# Mutating a minibinder against a Pseudomonas head-to-tail stopper

The target, a Pseudomonas head-to-tail stopper or one domain of it: MAEYGLATWDENGVQQIGPASFTLRTVFSTLVTFSGAATGTGASQTFSVPGVNPQNCTAVVVPIGPYTTDQHILVQYEPEILTDQIRVWRGHRTAFEGQFGTGTQRLIVSRFK

The starting binder, 68 residues long: DRELLRVIAELLTELIAQLEDGENPEEVIEAFEERFKEAFKEYAPPDVKSIRAYVNHKGRTFKIEAKN

Here is the predicted structure of the unmutated complex.
Amino acid sequence: MAEYGLATWDENGVQQIGPASFTLRTVFSTLVTFSGAATGTGASQTFSVPGVNPQNCTAVVVPIGPYTTDQHILVQYEPEILTDQIRVWRGHRTAFEGQFGTGTQRLIVSRFK
Amino acid sequence: DRELLRVIAELLTELIAQLEDGENPEEVIEAFEERFKEAFKEYAPPDVKSIRAYVNHKGRTFKIEAKN
Repeated sequence: MAEYGLATWDENGVQQIGPASFTLRTVFSTLVTFSGAATGTGASQTFSVPGVNPQNCTAVVVPIGPYTTDQHILVQYEPEILTDQIRVWRGHRTAFEGQFGTGTQRLIVSRFK
Repeated sequence: DRELLRVIAELLTELIAQLEDGENPEEVIEAFEERFKEAFKEYAPPDVKSIRAYVNHKGRTFKIEAKN
């Protein structure tokens, strides 16, 4: 089980945020694959993740495995946090056509405690 | 404010993904530290003078710090 914490201090050394009040817990992990010609705009996949919303979690999509060249993954997929679901876009939601990635990346969703 | 915490949470979640994928922990934590310090410098509000992240992986705890 992966848990992570964060603490901050002000100029007087007073702790403002501590590990007990800021903890991340991984609640969802999956592989996301987009394949085929990069001709669709707005292509996305949606994953049900009960309990998430834009205020209580963060999501990232990262390439997996070793790279032999950077050319294979030019555009990281973009997660969008919704109520009880994560939508993963093949490119940036406002990206120009042709700025789409291909292949498999990992979606990780962490909730704030 | 909330920008710092959001950016750091994204970096931590990315680190989690890299560790779960079996990447070399020492290499990925070292790279994270650079990004963490850069994010702190860019996004820290004036009243936040230092930050520390605690990362637990396979029973080991790593501490990564940045100061303004």

The site is made largely of strands. The binder's first strand pairs with the target's backbone from Gly5 to Trp9, while its first helix lies across target Leu24, Val60, Val62 and Ile108. All structures and effects on binding here come from calculation, not from the bench.

Every mutation is in the binder. Each variant is made from, and compared with, the working design: the best so far.

## Variant 1

What does p.Asn56Tyr do in the first strand? It comes out about level in the prediction and is not kept. Asn56 only grazes target Glu3 and Tyr4. The variant cannot be placed reliably on the target, so the ring's contacts are unknown.

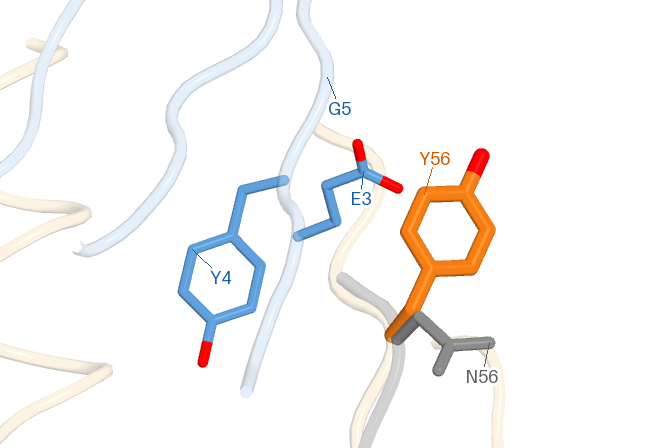
Binder p.Asn56Tyr near target Glu3, Tyr4 and Gly5, with the old side chain gray, the new one orange and target residues blue. Here and below, any dashes link polar atoms that lie close in one sampled model; the discussion ignores those that don't recur across predictions.

## Variant 2

How does p.Tyr54Leu, in the same strand, compare? The prediction is again roughly a tie, and tyrosine stays. Tyr54 rests against target Gly5 and Pro19 and makes a backbone hydrogen bond with Gly5. The leucine variant's placement is too uncertain to show what survives.

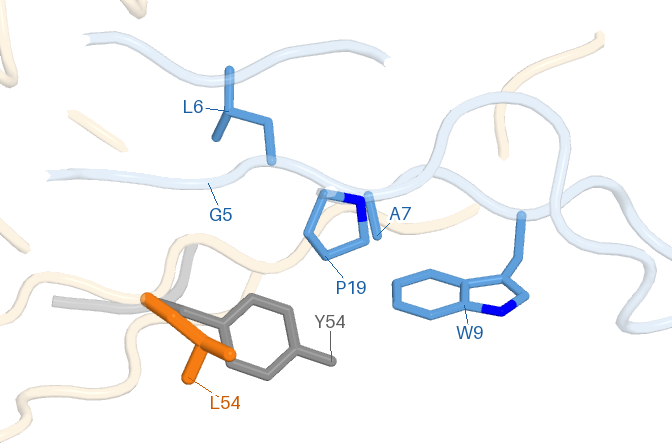
Binder p.Tyr54Leu with target Gly5, Leu6, Ala7, Trp9 and Pro19.

## Variant 3

What follows from p.Ala9Phe in the first helix? This variant comes out far ahead in the prediction and becomes the working design. Ala9 touches target Leu24 and Phe112; the ring meets Tyr4, Leu24 and Thr58, plausibly burying more nonpolar surface.

Other contacts shift too. Binder Leu12 moves from target Leu24 to Tyr4, and binder Glu20 gains a hydrogen bond to target Ser29 while binder Thr13 loses its bond to target Ser110.

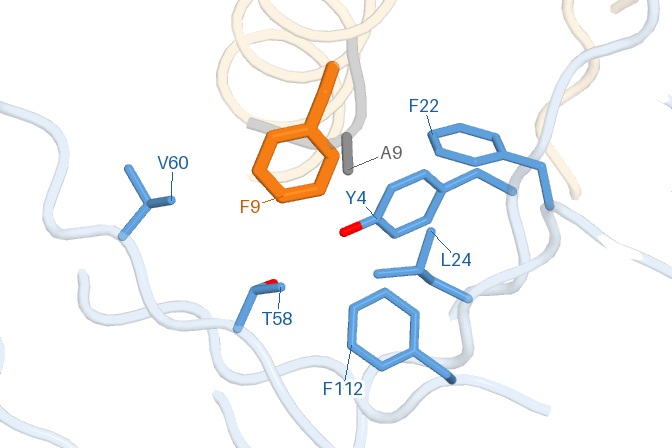
Binder p.Ala9Phe among target Tyr4, Phe22, Leu24, Thr58, Val60 and Phe112.

## Variant 4

How does p.Ala53Val fare in the first strand? It comes out behind in the prediction and is dropped. Both side chains merely brush target Gly5 and Leu6, so the contacts do not explain the loss.

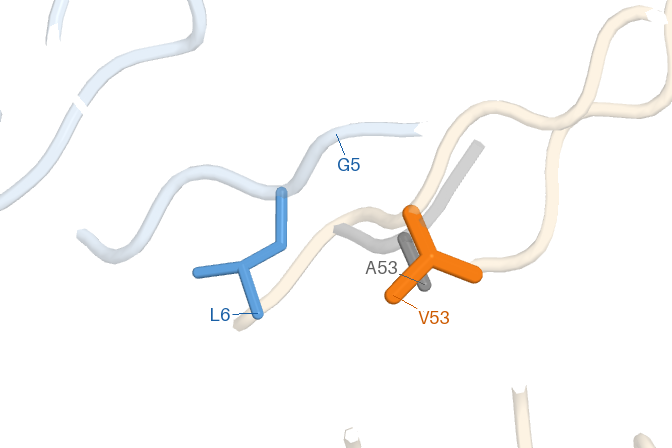
Binder p.Ala53Val beside target Gly5 and Leu6.

## Variant 5

What is the joint effect of p.Phe9Thr/p.Lys37Glu/p.Tyr54Phe? The prediction puts the trio ahead, and all three are carried forward. Thr9 keeps target Leu24 but gives up Tyr4 and Thr58, while binder Thr13 and Val55 now reach target Tyr4. Position 37, in the second helix, has no lasting target contact before or after.

Phe54 retains its contacts with target Tyr4 and Gly5, backbone bond included, and adds Glu3, Pro19 and Thr23. Losing the hydroxyl may let the ring settle more closely, but no mutation can be credited alone.

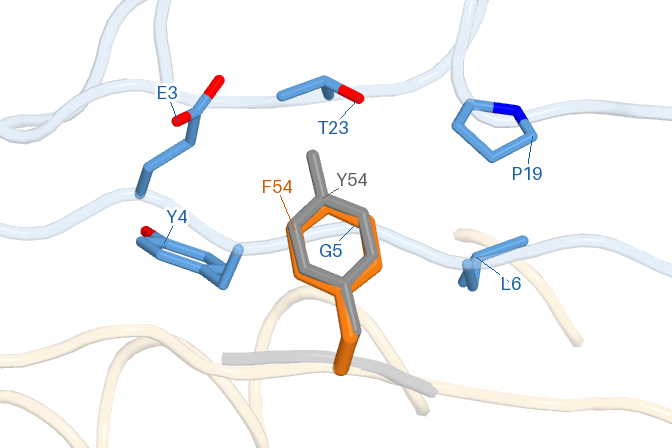
Binder p.Tyr54Phe with target Glu3, Tyr4, Gly5, Leu6, Pro19 and Thr23.

## Variant 6

What does p.Ala53Val do on this new background? It falls far behind in the prediction, and alanine remains. Ala53 still scarcely meets target Gly5 and Leu6, and the variant has no dependable placement. Valine's branching may crowd the paired strands, though no contact demonstrates this.

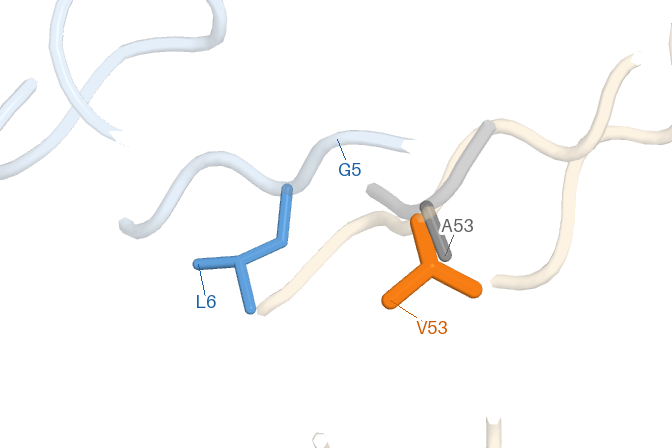
Binder p.Ala53Val next to target Gly5 and Leu6.

## Variant 7

How does the first helix respond to p.Thr9Glu? The variant comes out far behind in the prediction and is discarded. Glu9 trades contact with target Leu24 for a hydrogen bond to Thr58, and binder Thr13 and Val55 lose target Tyr4. Alanine, phenylalanine and threonine are all uncharged, so the likely cost is taking a carboxylate out of water into a largely nonpolar patch.

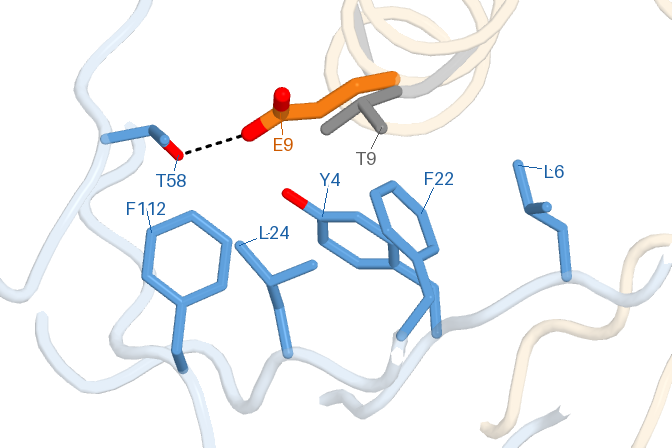
Binder p.Thr9Glu among target Tyr4, Leu6, Phe22, Leu24, Thr58 and Phe112.

## Variant 8

What about p.Glu10Gln, one position along? Glutamine comes out ahead in the prediction and joins the working design. Either residue only skims target Val60, leaving the gain unexplained by contacts. A neutral amide of the same length may be easier to accommodate beside that valine.

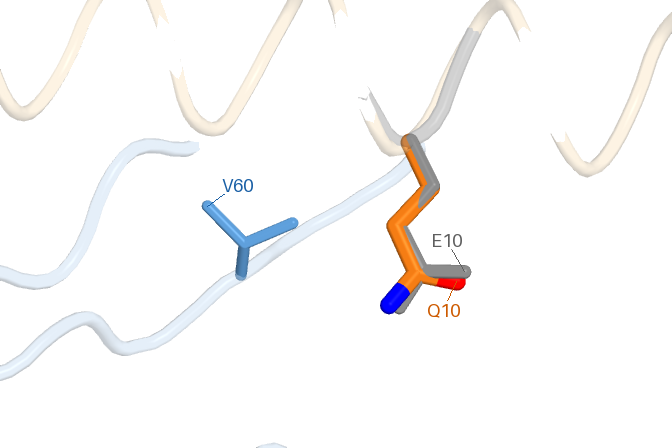
Binder p.Glu10Gln near target Val60.

## Variant 9

Where does p.Thr13Ser/p.Glu34Lys/p.Phe54Tyr land? It finishes behind in the prediction, and none of the three is kept. Ser13 preserves threonine's hydrogen bond to target Tyr4 and its contact with Val60 but, lacking the methyl group, no longer nestles against Tyr4 and Ile108. Position 34, in the second helix, makes no steady contact either way.

Tyr54 hydrogen-bonds to target Thr23 and touches Leu6 but leaves Glu3, and binder Thr9 shifts from target Leu24 to Thr58. Poorer packing is a plausible cause, though the mutations cannot be separated.

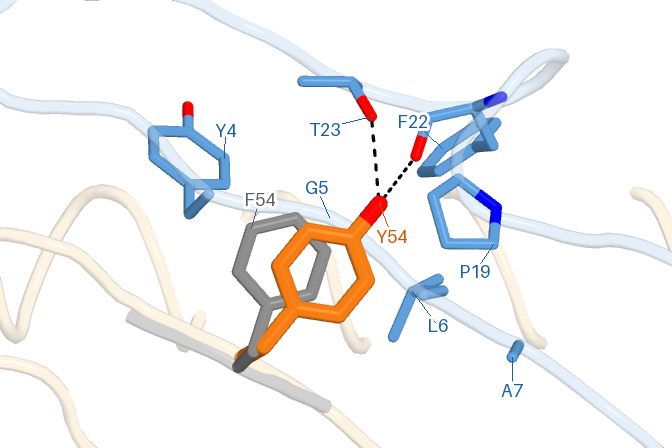
Binder p.Phe54Tyr with target Tyr4, Gly5, Leu6, Pro19, Phe22 and Thr23.

## Variant 10

What happens with p.Val48Ser, in the loop before the first strand? The prediction leaves it far behind, so valine stays. Val48 sits against target Thr8, whereas Ser48 hydrogen-bonds to Gln16 instead. A bond that water could equally supply probably cannot repay the lost nonpolar contact.

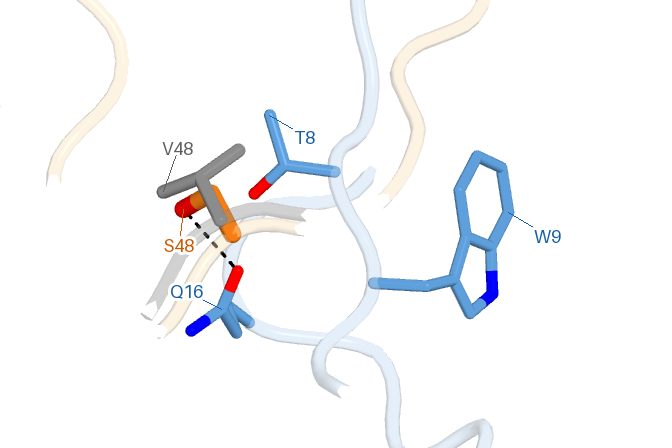
Binder p.Val48Ser near target Thr8, Trp9 and Gln16.

## Variant 11

What does p.Leu5Tyr change early in the first helix? It runs about even in the prediction and is not adopted. Both side chains touch target Leu6, Ile17 and Phe22, suggesting that either covers this patch adequately. Elsewhere, binder Lys58 gains a backbone bond with target Met1, and binder Phe54 loses target Glu3.

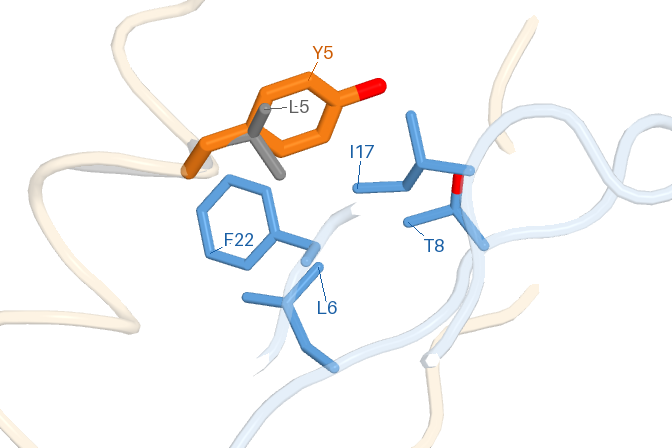
Binder p.Leu5Tyr with target Leu6, Thr8, Ile17 and Phe22.

## Variant 12

How does p.Ala17Leu, further along that helix, perform? It comes out far behind in the prediction and is set aside. Ala17 lies against target Val62 and Ile108. Leucine may be too bulky for the gap, but without a trustworthy placement that remains an inference.

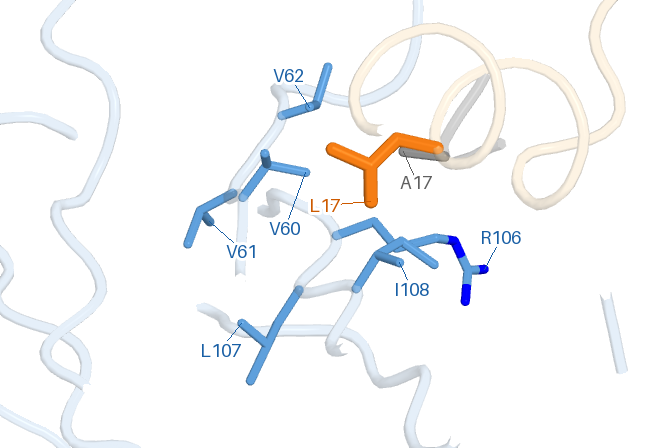
Binder p.Ala17Leu, laid onto the earlier design's pose, with target Val60, Val62, Arg106 and Ile108.

## Variant 13

What comes of p.Gln18His near the end of the first helix? Histidine moves ahead in the prediction and is retained. Gln18 has no steady partner, but His18 lies against target Val62 and Tyr67 and hydrogen-bonds to the backbone of Gly65. A ring that can both pack and donate a hydrogen bond seems well suited to this target loop.

Binder Glu23 also engages the loop, at target Pro66 and the Tyr67 backbone, while binder Asp21 loses packing against target Ile64 and Arg106.

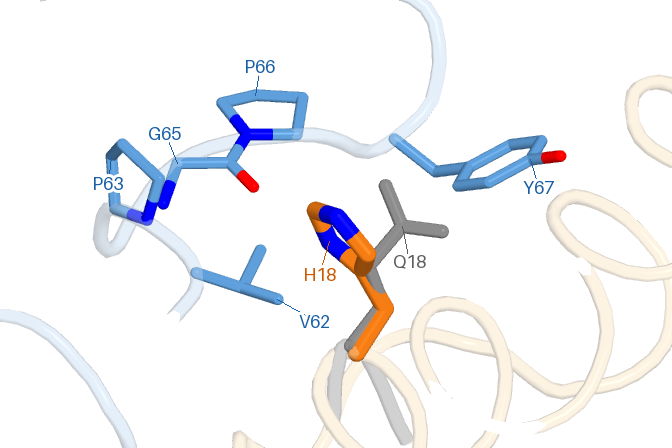
Binder p.Gln18His with target Val62, Pro63, Gly65, Pro66 and Tyr67.

## Variant 14

What is the effect of p.Gln10Asn in the first helix? The shorter amide ends up far behind in the prediction, and glutamine stays. Where Gln10 just grazes target Val60, Asn10 hydrogen-bonds to Thr58. Meanwhile, binder Thr13 loses packing with target Tyr4, binder Glu14 leaves target Val60, and binder Glu23 loses its bond to target Tyr67.

Neutrality alone is therefore not enough. Asparagine is less suited to helices than glutamine and may unsettle this one.

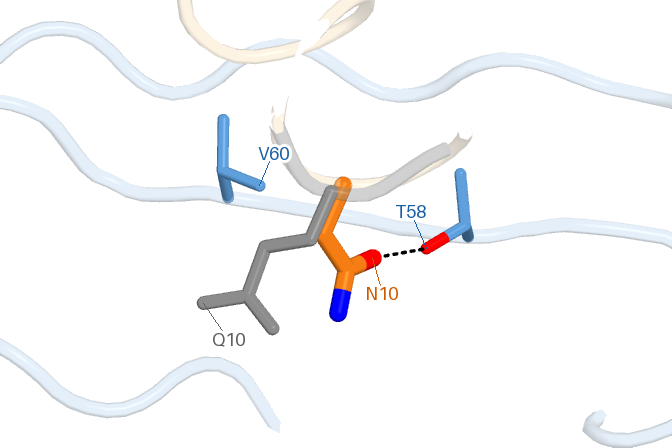
Binder p.Gln10Asn near target Thr58 and Val60.

## Variant 15

How do p.Ile16Leu/p.Ala17Ser/p.Glu20Phe act together in the first helix? They come out far behind in the prediction, and all are dropped. Leu16 keeps target Ala2 and Tyr4 but loses Ile108, and Ser17 loosens alanine's contact with target Val62. Phe20 spreads over target Ala2, Thr26, Ser29, Arg106 and Ile108, but cannot make glutamate's hydrogen bond to Ser29.

Binder His18 also loses target Val62. The helix may sit less snugly, although no single mutation can be blamed.

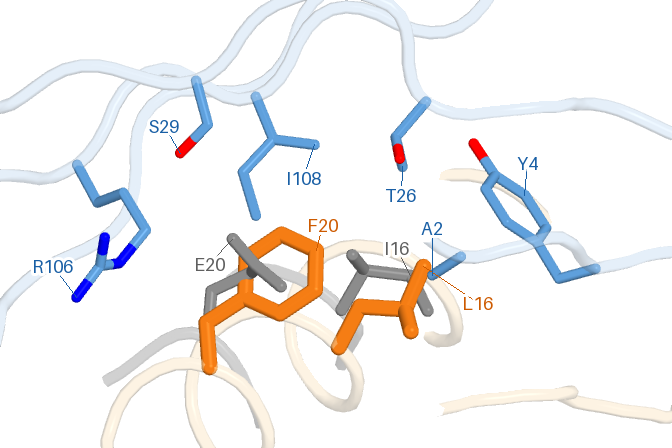
Binder p.Glu20Phe and p.Ile16Leu with target Ala2, Tyr4, Thr26, Ser29, Arg106 and Ile108.

## Variant 16

What does p.Val28Thr do in the second helix? In the prediction it trails far behind, so valine is kept. Val28 rests against target Tyr67; Thr28 has no lasting target contact, and binder Glu14 and Ala17 both lose target Val62. The two side chains have similar shapes, which points to the polar hydroxyl as a poor substitute for a methyl group here.

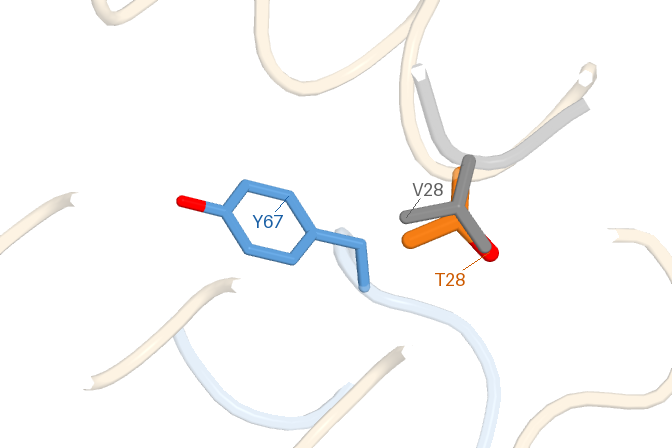
Binder p.Val28Thr beside target Tyr67.

## The resulting design

The best design overall is variant 13: DRELLRVITQLLTELIAHLEDGENPEEVIEAFEERFEEAFKEYAPPDVKSIRAFVNHKGRTFKIEAKN

It carries p.Ala9Thr/p.Glu10Gln/p.Gln18His/p.Lys37Glu/p.Tyr54Phe and comes out far ahead of the start in the prediction, with a confidently modelled interface.

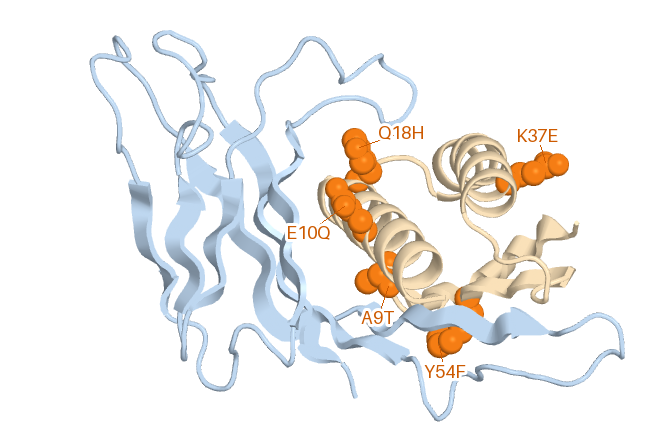
The whole final complex, with the target pale blue, the binder pale orange and side chains that differ from the start as orange spheres.

## What this target wants

The predictions favor a binder strand that pairs with the target's backbone from Glu3 to Trp9. They prefer nonpolar Val48 against target Thr8 and alanine over valine at 53. Phe54 covers target Gly5 and Pro19, though its advantage over tyrosine is never isolated.

Along the first helix, the favored pattern is leucine or tyrosine at 5, an uncharged residue at 9, glutamine at 10 and compact alanine at 17. Binder Thr13 and Ile16 bridge target Tyr4 and Ile108, while binder Glu20 and Asp21 supply polar partners for target Ser29 and Arg106. At the target's Tyr67 loop, the predictions favor binder His18 and nonpolar Val28, with Glu23, Ala31, Phe32 and Arg35 also making contact.

They disfavor glutamate at 9, asparagine at 10, leucine at 17, and hydroxyl-bearing replacements for the valines at 28 and 48. At this site, a new hydrogen bond that comes at the expense of nonpolar packing tends to weaken predicted binding.